# Mutations in a minibinder against D-alanine--D-alanine ligase

Our target is D-alanine--D-alanine ligase: MEKKVVAVLFGGQSSEHEVSCMSATNIIECINHDKYDLFLIGIKKSGQWVYVNSVEEIRNDTWRESKIGVVISPDATKKCAYLFLEDGMVKEQKLDVIFPVLHGLYGEDGTVQGLFELAQIPYVGCGVLASAVSMDKLYTKIIVDTLGIRQANYVGVHREELEQMEEAVAKIEAVLPYPVFVKPSCAGSSKGVNKAENRIELEAALIEAAKHDSKILVEETIVGREIECAVLAEETVKVSGVGEILAAAEFYDYDAKYNNAESKTDVNPDLGDGIESEIRQDAARIFRAVDGKGLARVDFFLDKDGVVFNEINTLPGFTAISMYPMLWEEKGISKKELVQRLIDTAFMRKDD

We start from this minibinder: GESVEEEYRKETEKKAKLFKKFFGELLQKEMDAFAEKVKGKASEEKVEEFKKEIFKKRDEGFKEVKKRGGSRDDLQKVYYQVLFEFARLIFAQ

Predicted starting complex, target first:
Amino acid sequence: MEKKVVAVLFGGQSSEHEVSCMSATNIIECINHDKYDLFLIGIKKSGQWVYVNSVEEIRNDTWRESKIGVVISPDATKKCAYLFLEDGMVKEQKLDVIFPVLHGLYGEDGTVQGLFELAQIPYVGCGVLASAVSMDKLYTKIIVDTLGIRQANYVGVHREELEQMEEAVAKIEAVLPYPVFVKPSCAGSSKGVNKAENRIELEAALIEAAKHDSKILVEETIVGREIECAVLAEETVKVSGVGEILAAAEFYDYDAKYNNAESKTDVNPDLGDGIESEIRQDAARIFRAVDGKGLARVDFFLDKDGVVFNEINTLPGFTAISMYPMLWEEKGISKKELVQRLIDTAFMRKDD
Amino acid sequence: GESVEEEYRKETEKKAKLFKKFFGELLQKEMDAFAEKVKGKASEEKVEEFKKEIFKKRDEGFKEVKKRGGSRDDLQKVYYQVLFEFARLIFAQ
């Protein structure tokens, strides 16, 4: 029996291109090469798809020199990739499963998942709907509202509403106190995100956000500890324990900021009992509500009043500093076992 | 002892110092691993020059992330950008 072929797709056009490249090297190192042959597809920042000979070419960044084009066929009767060789010949490569290691734009937003669905090749991770919804901050919040899970109060504004700016502002001010954060719904990064302290800043922030998306999310400011929880959806939806990350500001703005020493010990009234259990339950509920498959990382705040949903990431990083594999290692699941289980979930997703 | 405010300040300083040390030690370790793979192909002096340049670029990138209030994910982006730049430099030798 021939080994199954795992296609690893990495790189991409998003600002997370390099994170994707490193995540891919780590995932490739964890794949059981006694069970699988690999087929490596690099997507340059231009959007060009090329064949990559080995993980070493990813590590030393020479894969970009590849002159062998690749396309995954959408033809469900083929279940293959085509290689366009330099001599003009076309080679067909059968694919048994796709492991996309793409973060952000064109990797986490349902677009590439649509190709995999047309091709009817098993693939790791969330499908079209879950990826698209989870990438859209406003629509994620609307779905999560149906669960009664606490999240930042918000107002959605469509770009066209800014033609009547005074009405848009009135809608926001009726719901939200200043300061607020103004965000493009689908931008994926901090691009176009601005804090507004007053109406003048709010109007400017709305105009700026509208440059990046037709939908704008305006949220109250949440101040709290940042907590992450991992999801692995096999026959049942499994959740990890929780991990906390330091905010970037704490990481760098050490001395000049500290006068509030109510201190964590004295003013941390009750983290405790039941908080992890609540986060784990909420992570599973949110994952199911967005129709998640395979994996996700669900991010929360813990403020003075408790747990607050923040966002869901359907293709979290897999680097030495990424929380997702760390959370599973804490549960006793090694990176190698985790990668194998992720591949196994790809074969579970399509039962007719 | 010390005031509650001063104790909190010290704890925050300790955490920040630990994270800065961690990223520095990780970058050094990963660059050393790349350098070992090209041992004998590039001069040791040139490789050390590249390492110094990469640490400088990381520091500049981290300062820019801090300036705009960026996240840990933004720090990760900078980190891997400079690491792959190092790989390109030593491979091109």
């Amino acid at each position: 029996m021939e080994k199954k072929v795992v296609a690893v797709l990495f790189g991409g056009q998003s600002s997370e291109h390099e994170v994707s490249c490193m995540s891919a090297t780590n995932i490739i190192e964890c794949i059981n090469h006694d069970k699988y042959d690999l087929f490596l597809i690099g997507i340059k920042k231009s959007g060009q798809w090329v064949y990559v000979n080995s993980v070493e070419e990813i590590r030393n960044d020479t894969w970009r020199e590849s002159k062998i084009g690749v396309v995954i066929s959408p033809d469900a009767t083929k279940k293959c990739a085509y290689l366009f060789l330099e001599d003009g010949m076309v080679k067909e490569q059968k694919l048994d499963v796709i492991f996309p290691v793409l973060h952000g734009l064109y990797g986490e937003d349902g677009t590439v998942q649509g190709l995999f669905e047309l091709a009817q090749i098993p693939y790791v991770g969330c499908g079209v709907l879950a990826s698209a919804v989870s990438m859209d901050k406003l629509y994620t919040k609307i779905i999560v509202d149906t669960l009664g899970i606490r999240q930042a109060n918000y107002v959605g504004v469509h770009r066209e509403e800014l033609e009547q700016m005074e009405e848009a502002v009135a809608k926001i001010e009726a719901v939200l106190p200043y300061p607020v954060f103004v965000k493009p719904s689908c931008a994926g990064s901090s691009k176009g995100v601005n804090k507004a302290e007053n109406r003048i800043e709010l109007e400017a922030a709305l105009i700026e956000a509208a440059k990046h998306d037709s939908k704008i999310l305006v949220e109250e400011t949440i101040v709290g500890r940042e907590i992450e929880c991992a999801v692995l959806a096999e026959e049942t939806v499994k959740v990890s324990g929780v991990g906390e990350i330091l905010a970037a500001a704490e990481f760098y703005d050490y001395d000049a900021k500290y006068n509030n020493a109510e201190s964590k010990t004295d003013v941390n009234p009750d983290l405790g009992d039941g908080i992890e259990s609540e986060i784990r339950q909420d992570a599973a509920r949110i994952f199911r509500a967005v129709d998640g498959k395979g994996l996700a990382r669900v991010d929360f705040f813990l403020d003075k009043d408790g747990v607050v949903f923040n966002e869901i990431n359907t293709l979290p990083g897999f680097t030495a500093i990424s929380m997702y594999p760390m959370l599973w290692e804490e549960k006793g699941i090694s990176k190698k076992e985790l990668v194998q289980r992720l591949i196994d979930t790809a074969f579970m997703r399509k039962d007719d | 002892g010390e005031s509650v405010e001063e104790e909190y300040r010290k704890e925050t300083e300790k955490k920040a110092k630990l994270f800065k040390k961690f990223f520095g030690e990780l970058l050094q370790k990963e660059m050393d691993a790349f350098a070992e793979k090209v041992k004998g192909k590039a001069s040791e002096e040139k490789v050390e020059e590249f390492k110094k340049e990469i640490f400088k670029k990381r520091d500049e990138g981290f300062k820019e992330v801090k300036k705009r209030g960026g996240s840990r994910d933004d720090l990760q982006k900078v980190y891997y950008q400079v690491l792959f730049e190092f790989a390109r430099l030593i491979f091109a030798q």

Every structure and outcome we discuss is a computed prediction, and none comes from an experiment.

## V to E at position 4, Q to E at position 76

Given these two mutations, we would expect essentially unaltered binding, so the starting design remains our template, the best design so far. Binder position 4 makes no lasting contact either way. The binder's E76, similar in shape to glutamine, still rests against target V19 and I321 and hydrogen bonds to T319 and S322, although the pose shifts.

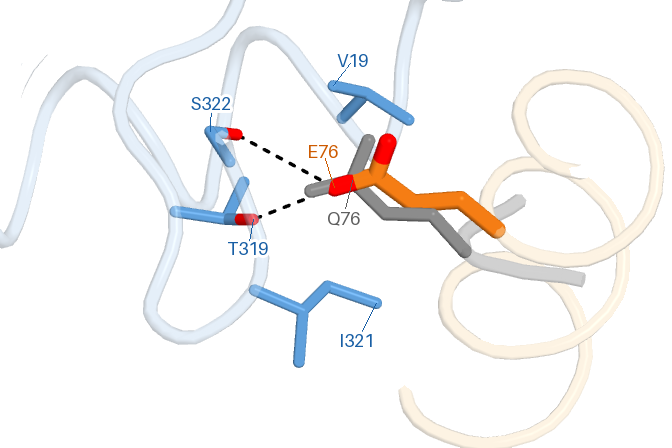
Q to E at position 76, with the old side chain gray, the new one orange, and target V19, T319, I321 and S322 blue. Throughout, dashed lines are the polar contacts of just the one model drawn; the discussion ignores those that don't recur across predictions.

## E to I at position 13, F to N at position 91

Following these mutations, the complex is predicted to be about equally stable, and the template stays. The binder's E13 lies against target Y254, which I13 only grazes. At binder position 91, packing against target N60 gives way to a hydrogen bond with its backbone, so one contact may compensate for the other.

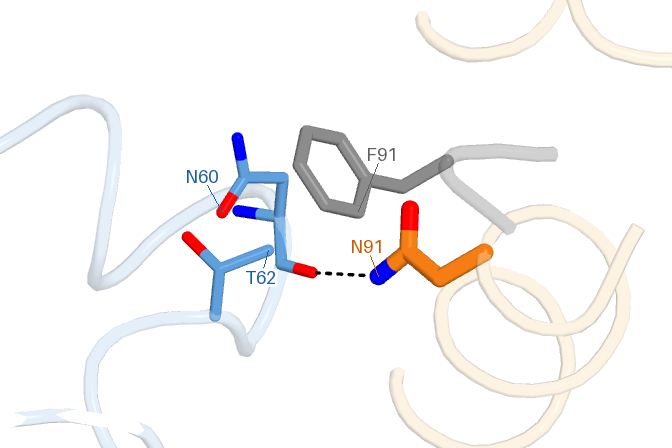
F to N at position 91, beside target N60 and T62.

## E to S at position 6, Q to K at position 76

This change is predicted to hurt binding, and we leave it behind. Binder position 6 has no stable contact before or after. The binder's K76 gains a salt bridge to target E250 but gives up the hydrogen bonds to T319 and S322, and the binder moves. Glutamine and glutamate side chains can both accept hydrogen bonds, while lysine's cannot, which may explain the difference.

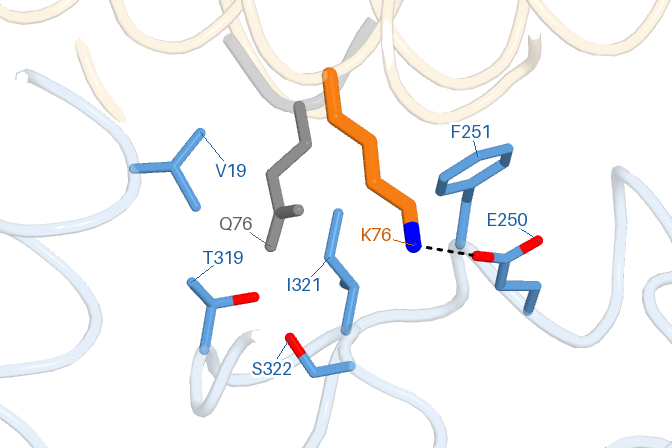
Q to K at position 76, with target residues including E250, T319, I321 and S322.

## F to W at position 23, A to K at position 87

This pair appears beneficial to predicted binding, and the mutant becomes our template. Where the binder's A87 touches target N60, the longer K87 hydrogen bonds to the backbone of target R59. The binder's W23 keeps target I321 but loses F251. As the pose adjusts, binder Q81 also bonds to the backbone of target S15. The new hydrogen bonds plausibly help, but we cannot separate the two mutations.

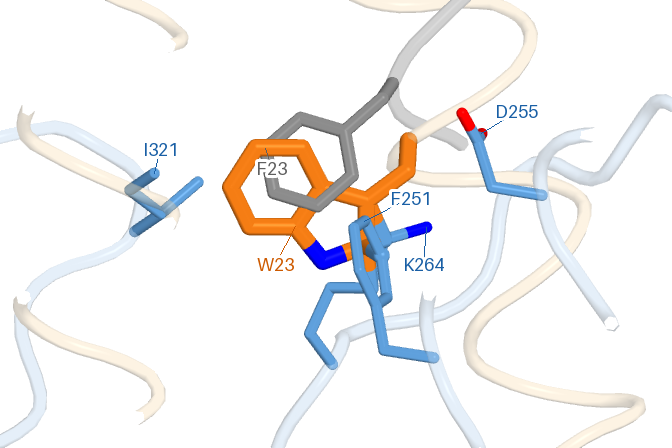
F to W at position 23, with target F251, D255, K264 and I321.

## W to F at position 23, K to I at position 77

Against the template, this mutant likely wins on computed binding, so we carry it forward. The binder's restored F23 meets target I321, just as tryptophan does. Binder K77 touches target E16 without a salt bridge, while I77 fits against both S15 and E16, suggesting that this spot needs packing more than charge.

Notice also that the pose shifts and the start of the binder's first helix engages: V4, E5 and Y8 meet target P179, E197 and K195, respectively. That added surface may contribute.

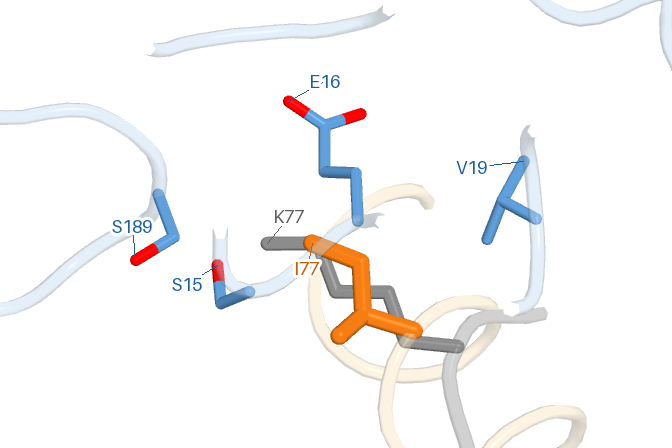
K to I at position 77, among target S15, E16, V19 and S189.

## E to H at position 5, E to F at position 7

Given these mutations, we would expect diminished binding, and we keep the template. The binder's E5 forms a salt bridge with target K195, and its E7 leans on target V223. Neither replacement holds a steady contact. In the shifted pose, binder V4 and Y8 lose contacts too, so the cost seems to come from loosening this end of the helix.

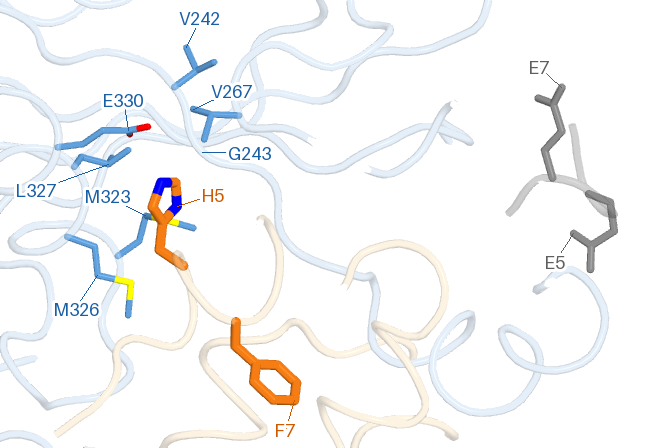
E to H at position 5 and E to F at position 7, with the old binder overlaid on the new pose near target V242, M323, L327 and E330.

## E to S at position 5, Y to F at position 79

Following these mutations, the modelled complex is about as stable as before, and the template stands. The binder's S5 gives up the salt bridge to target K195, but touches P179 and replaces a close approach of like charges at E197 with a hydrogen bond. Those effects may cancel. Binder position 79 has no persistent target contact with either ring.

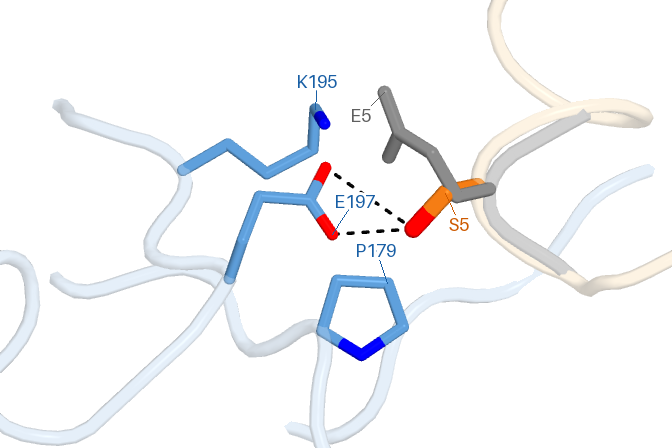
E to S at position 5, with target P179, K195 and E197.

## E to S at position 5, E to I at position 11

This change is predicted to help binding, and both mutations enter the template. The binder's S5 again hydrogen bonds to target E197. At binder position 11, a glutamate against target V223 becomes an isoleucine against target F251, a natural pairing of nonpolar side chains. Since the previous serine mutant only ties, I11 is the likelier contributor, though we never see it alone.

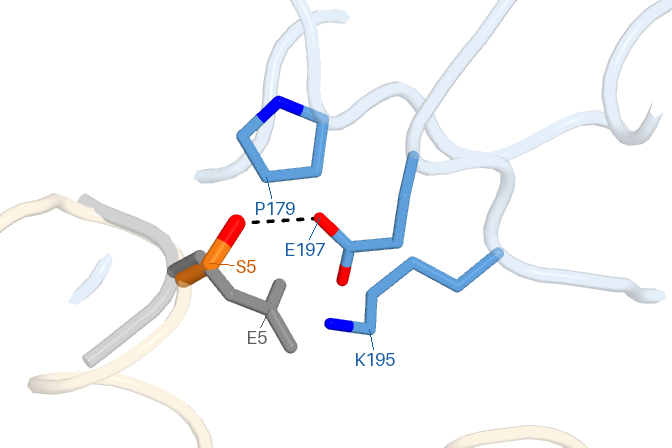
E to S at position 5, beside target P179, K195 and E197.

## I to L at position 11, R to Y at position 72

This pair appears detrimental to predicted binding, so we drop it. The binder's L11 leaves target F251 for a patch including M323, M326 and L327, while binder V4 and S5 lose their partners. The binder's Y72 still touches target I245 and I321 but lacks arginine's hydrogen bond to the I321 backbone. Either the displaced helix or the missing bond could be responsible.

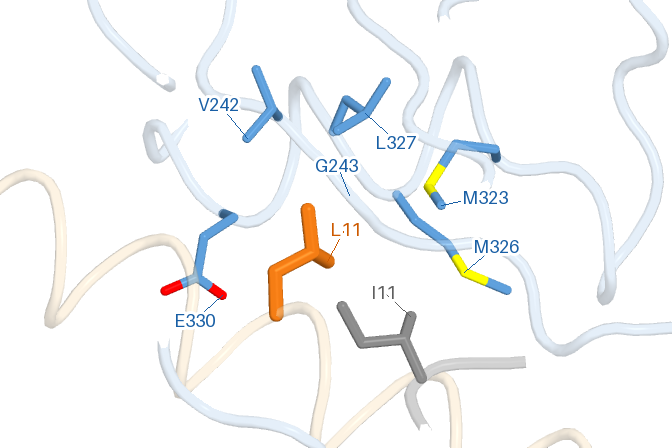
I to L at position 11, with the old binder overlaid on the new pose near target M323, M326, L327 and E330.

## V to E at position 4, Y to E at position 8

Against the template, this mutant is predicted to lose heavily on binding, and we set it aside. The binder's Y8 spreads across target F181, K195, T221 and V223, whereas E8 retains only V223. Binder V4 sits against target P179 and T221, and E4 holds neither. Charged side chains seem poor substitutes for this packing.

Recall that our first mutant tolerates E4, but there the valine has no steady contact to lose. The same mutation may cost more once its position joins the interface.

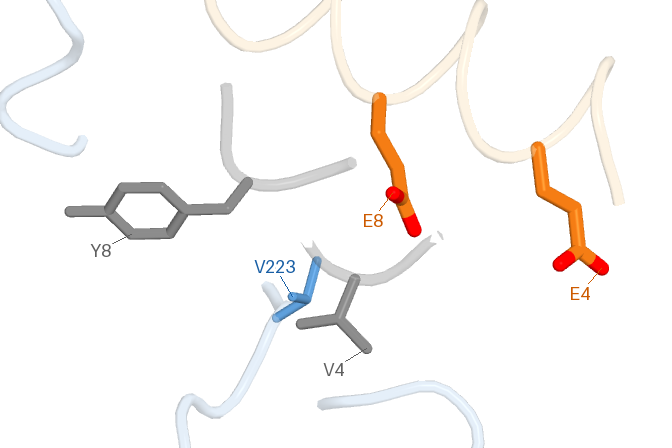
V to E at position 4 and Y to E at position 8, with the old binder overlaid on the new pose beside target V223.

## L to A at position 26, Q to E at position 81

Given these mutations, we would expect weaker binding, so the template is unchanged. Shortening the binder's L26 removes its contact with target I321. Binder E81 lacks glutamine's hydrogen bond to the backbone of target S15 and brings a negative charge up to target E18. The binder adopts a different pose, and both mutations are plausible causes.

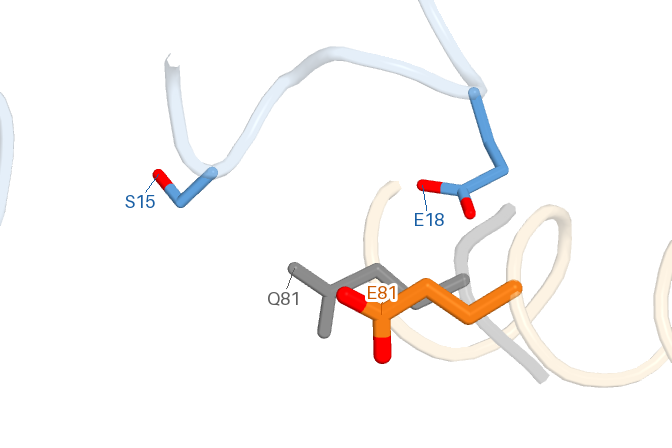
Q to E at position 81, with target S15 and E18.

## F to H at position 19, D to E at position 73

Following these mutations, the complex is computed to be similarly stable, and we retain the template. The binder's H19 stays against target L246 and trades packing at I245 for a hydrogen bond to S263. Binder E73 preserves the salt bridge to target R297 and no longer crowds the acidic E228 and D299. That looks favorable, and the contacts do not explain why no gain follows.

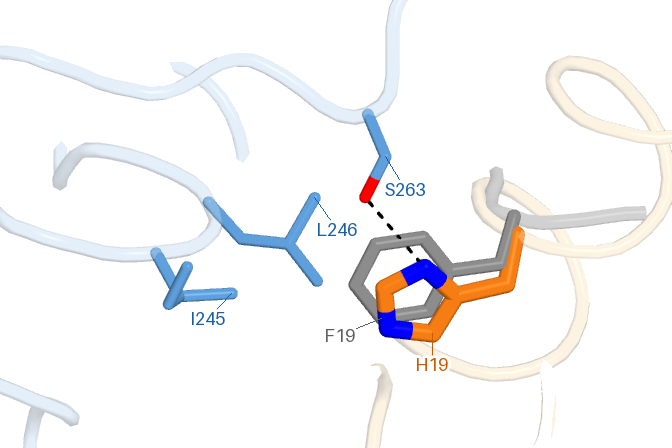
F to H at position 19, with target I245, L246 and S263.

## R to F at position 72, R to E at position 88

This change is predicted to hurt binding severely, and we discard it. The binder's R88 forms salt bridges with target E18 and D61. With its charge reversed, it has no lasting contact, presumably because those acids repel it. Binder F72 keeps target I245 but, like tyrosine earlier, lacks the bond to the I321 backbone. The pose is different, and we cannot apportion the loss between the two mutations.

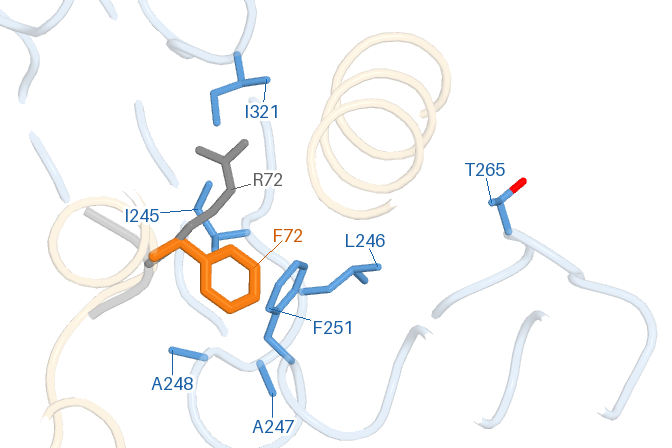
R to F at position 72, with target residues including I245, F251 and I321.

## K to I at position 87, F to N at position 91

This pair appears detrimental to modelled binding, so the template stays. The binder's I87 touches target N60, but its side chain cannot hydrogen bond to the R59 backbone. Binder N91 exchanges packing against target N60 and T62 for a bond to the N60 backbone. Because N91 appears in an earlier tie, suspicion falls on losing K87, although that tie involves another template.

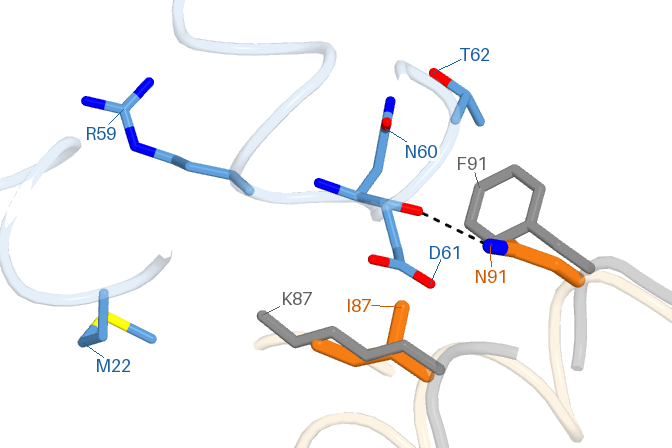
K to I at position 87 and F to N at position 91, near target R59, N60 and T62.

## What this target wants from a binder

Our best design has this sequence: GESVSEEYRKITEKKAKLFKKFFGELLQKEMDAFAEKVKGKASEEKVEEFKKEIFKKRDEGFKEVKKRGGSRDDLQIVYYQVLFEFKRLIFAQ

It carries E to S at position 5, E to I at position 11, K to I at position 77 and A to K at position 87. Its predicted binding is far better than that of the starting design, and its interface is modelled with confidence.

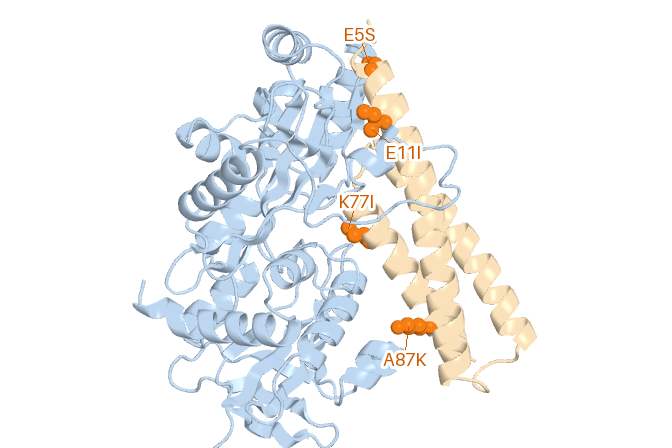
The whole final complex, with the target pale blue, the binder pale orange, and side chains that differ from the start as orange spheres.

Because the mutations come in pairs, preferences at single positions remain inferences. Along the binder's first helix, the predictions favor nonpolar and aromatic packing: V4 against target P179 and T221, Y8 across target F181 and its neighbors, I11 against target F251, and F23 and L26 against target I321. Binder position 5 accepts serine or glutamate, and position 19 tolerates histidine.

Along the binder's third helix, they favor a hydrogen bond acceptor at 76 for target T319, isoleucine at 77 for target E16, and a neutral amide at 81 beside target E18. Long basic side chains suit binder positions 72 and 87, which reach the target backbone, and 88, which pairs with target E18 and D61. The binder's Y80 and F84 cover the surface around target M22, though no mutant tests them.

The predictions argue against acids at binder positions 8, 81 and 88, or at 4 once it is engaged. They also disfavor lysine at 76, aromatic rings at 72, a shortened side chain at 26, and mutations that pull the first helix away from its partners.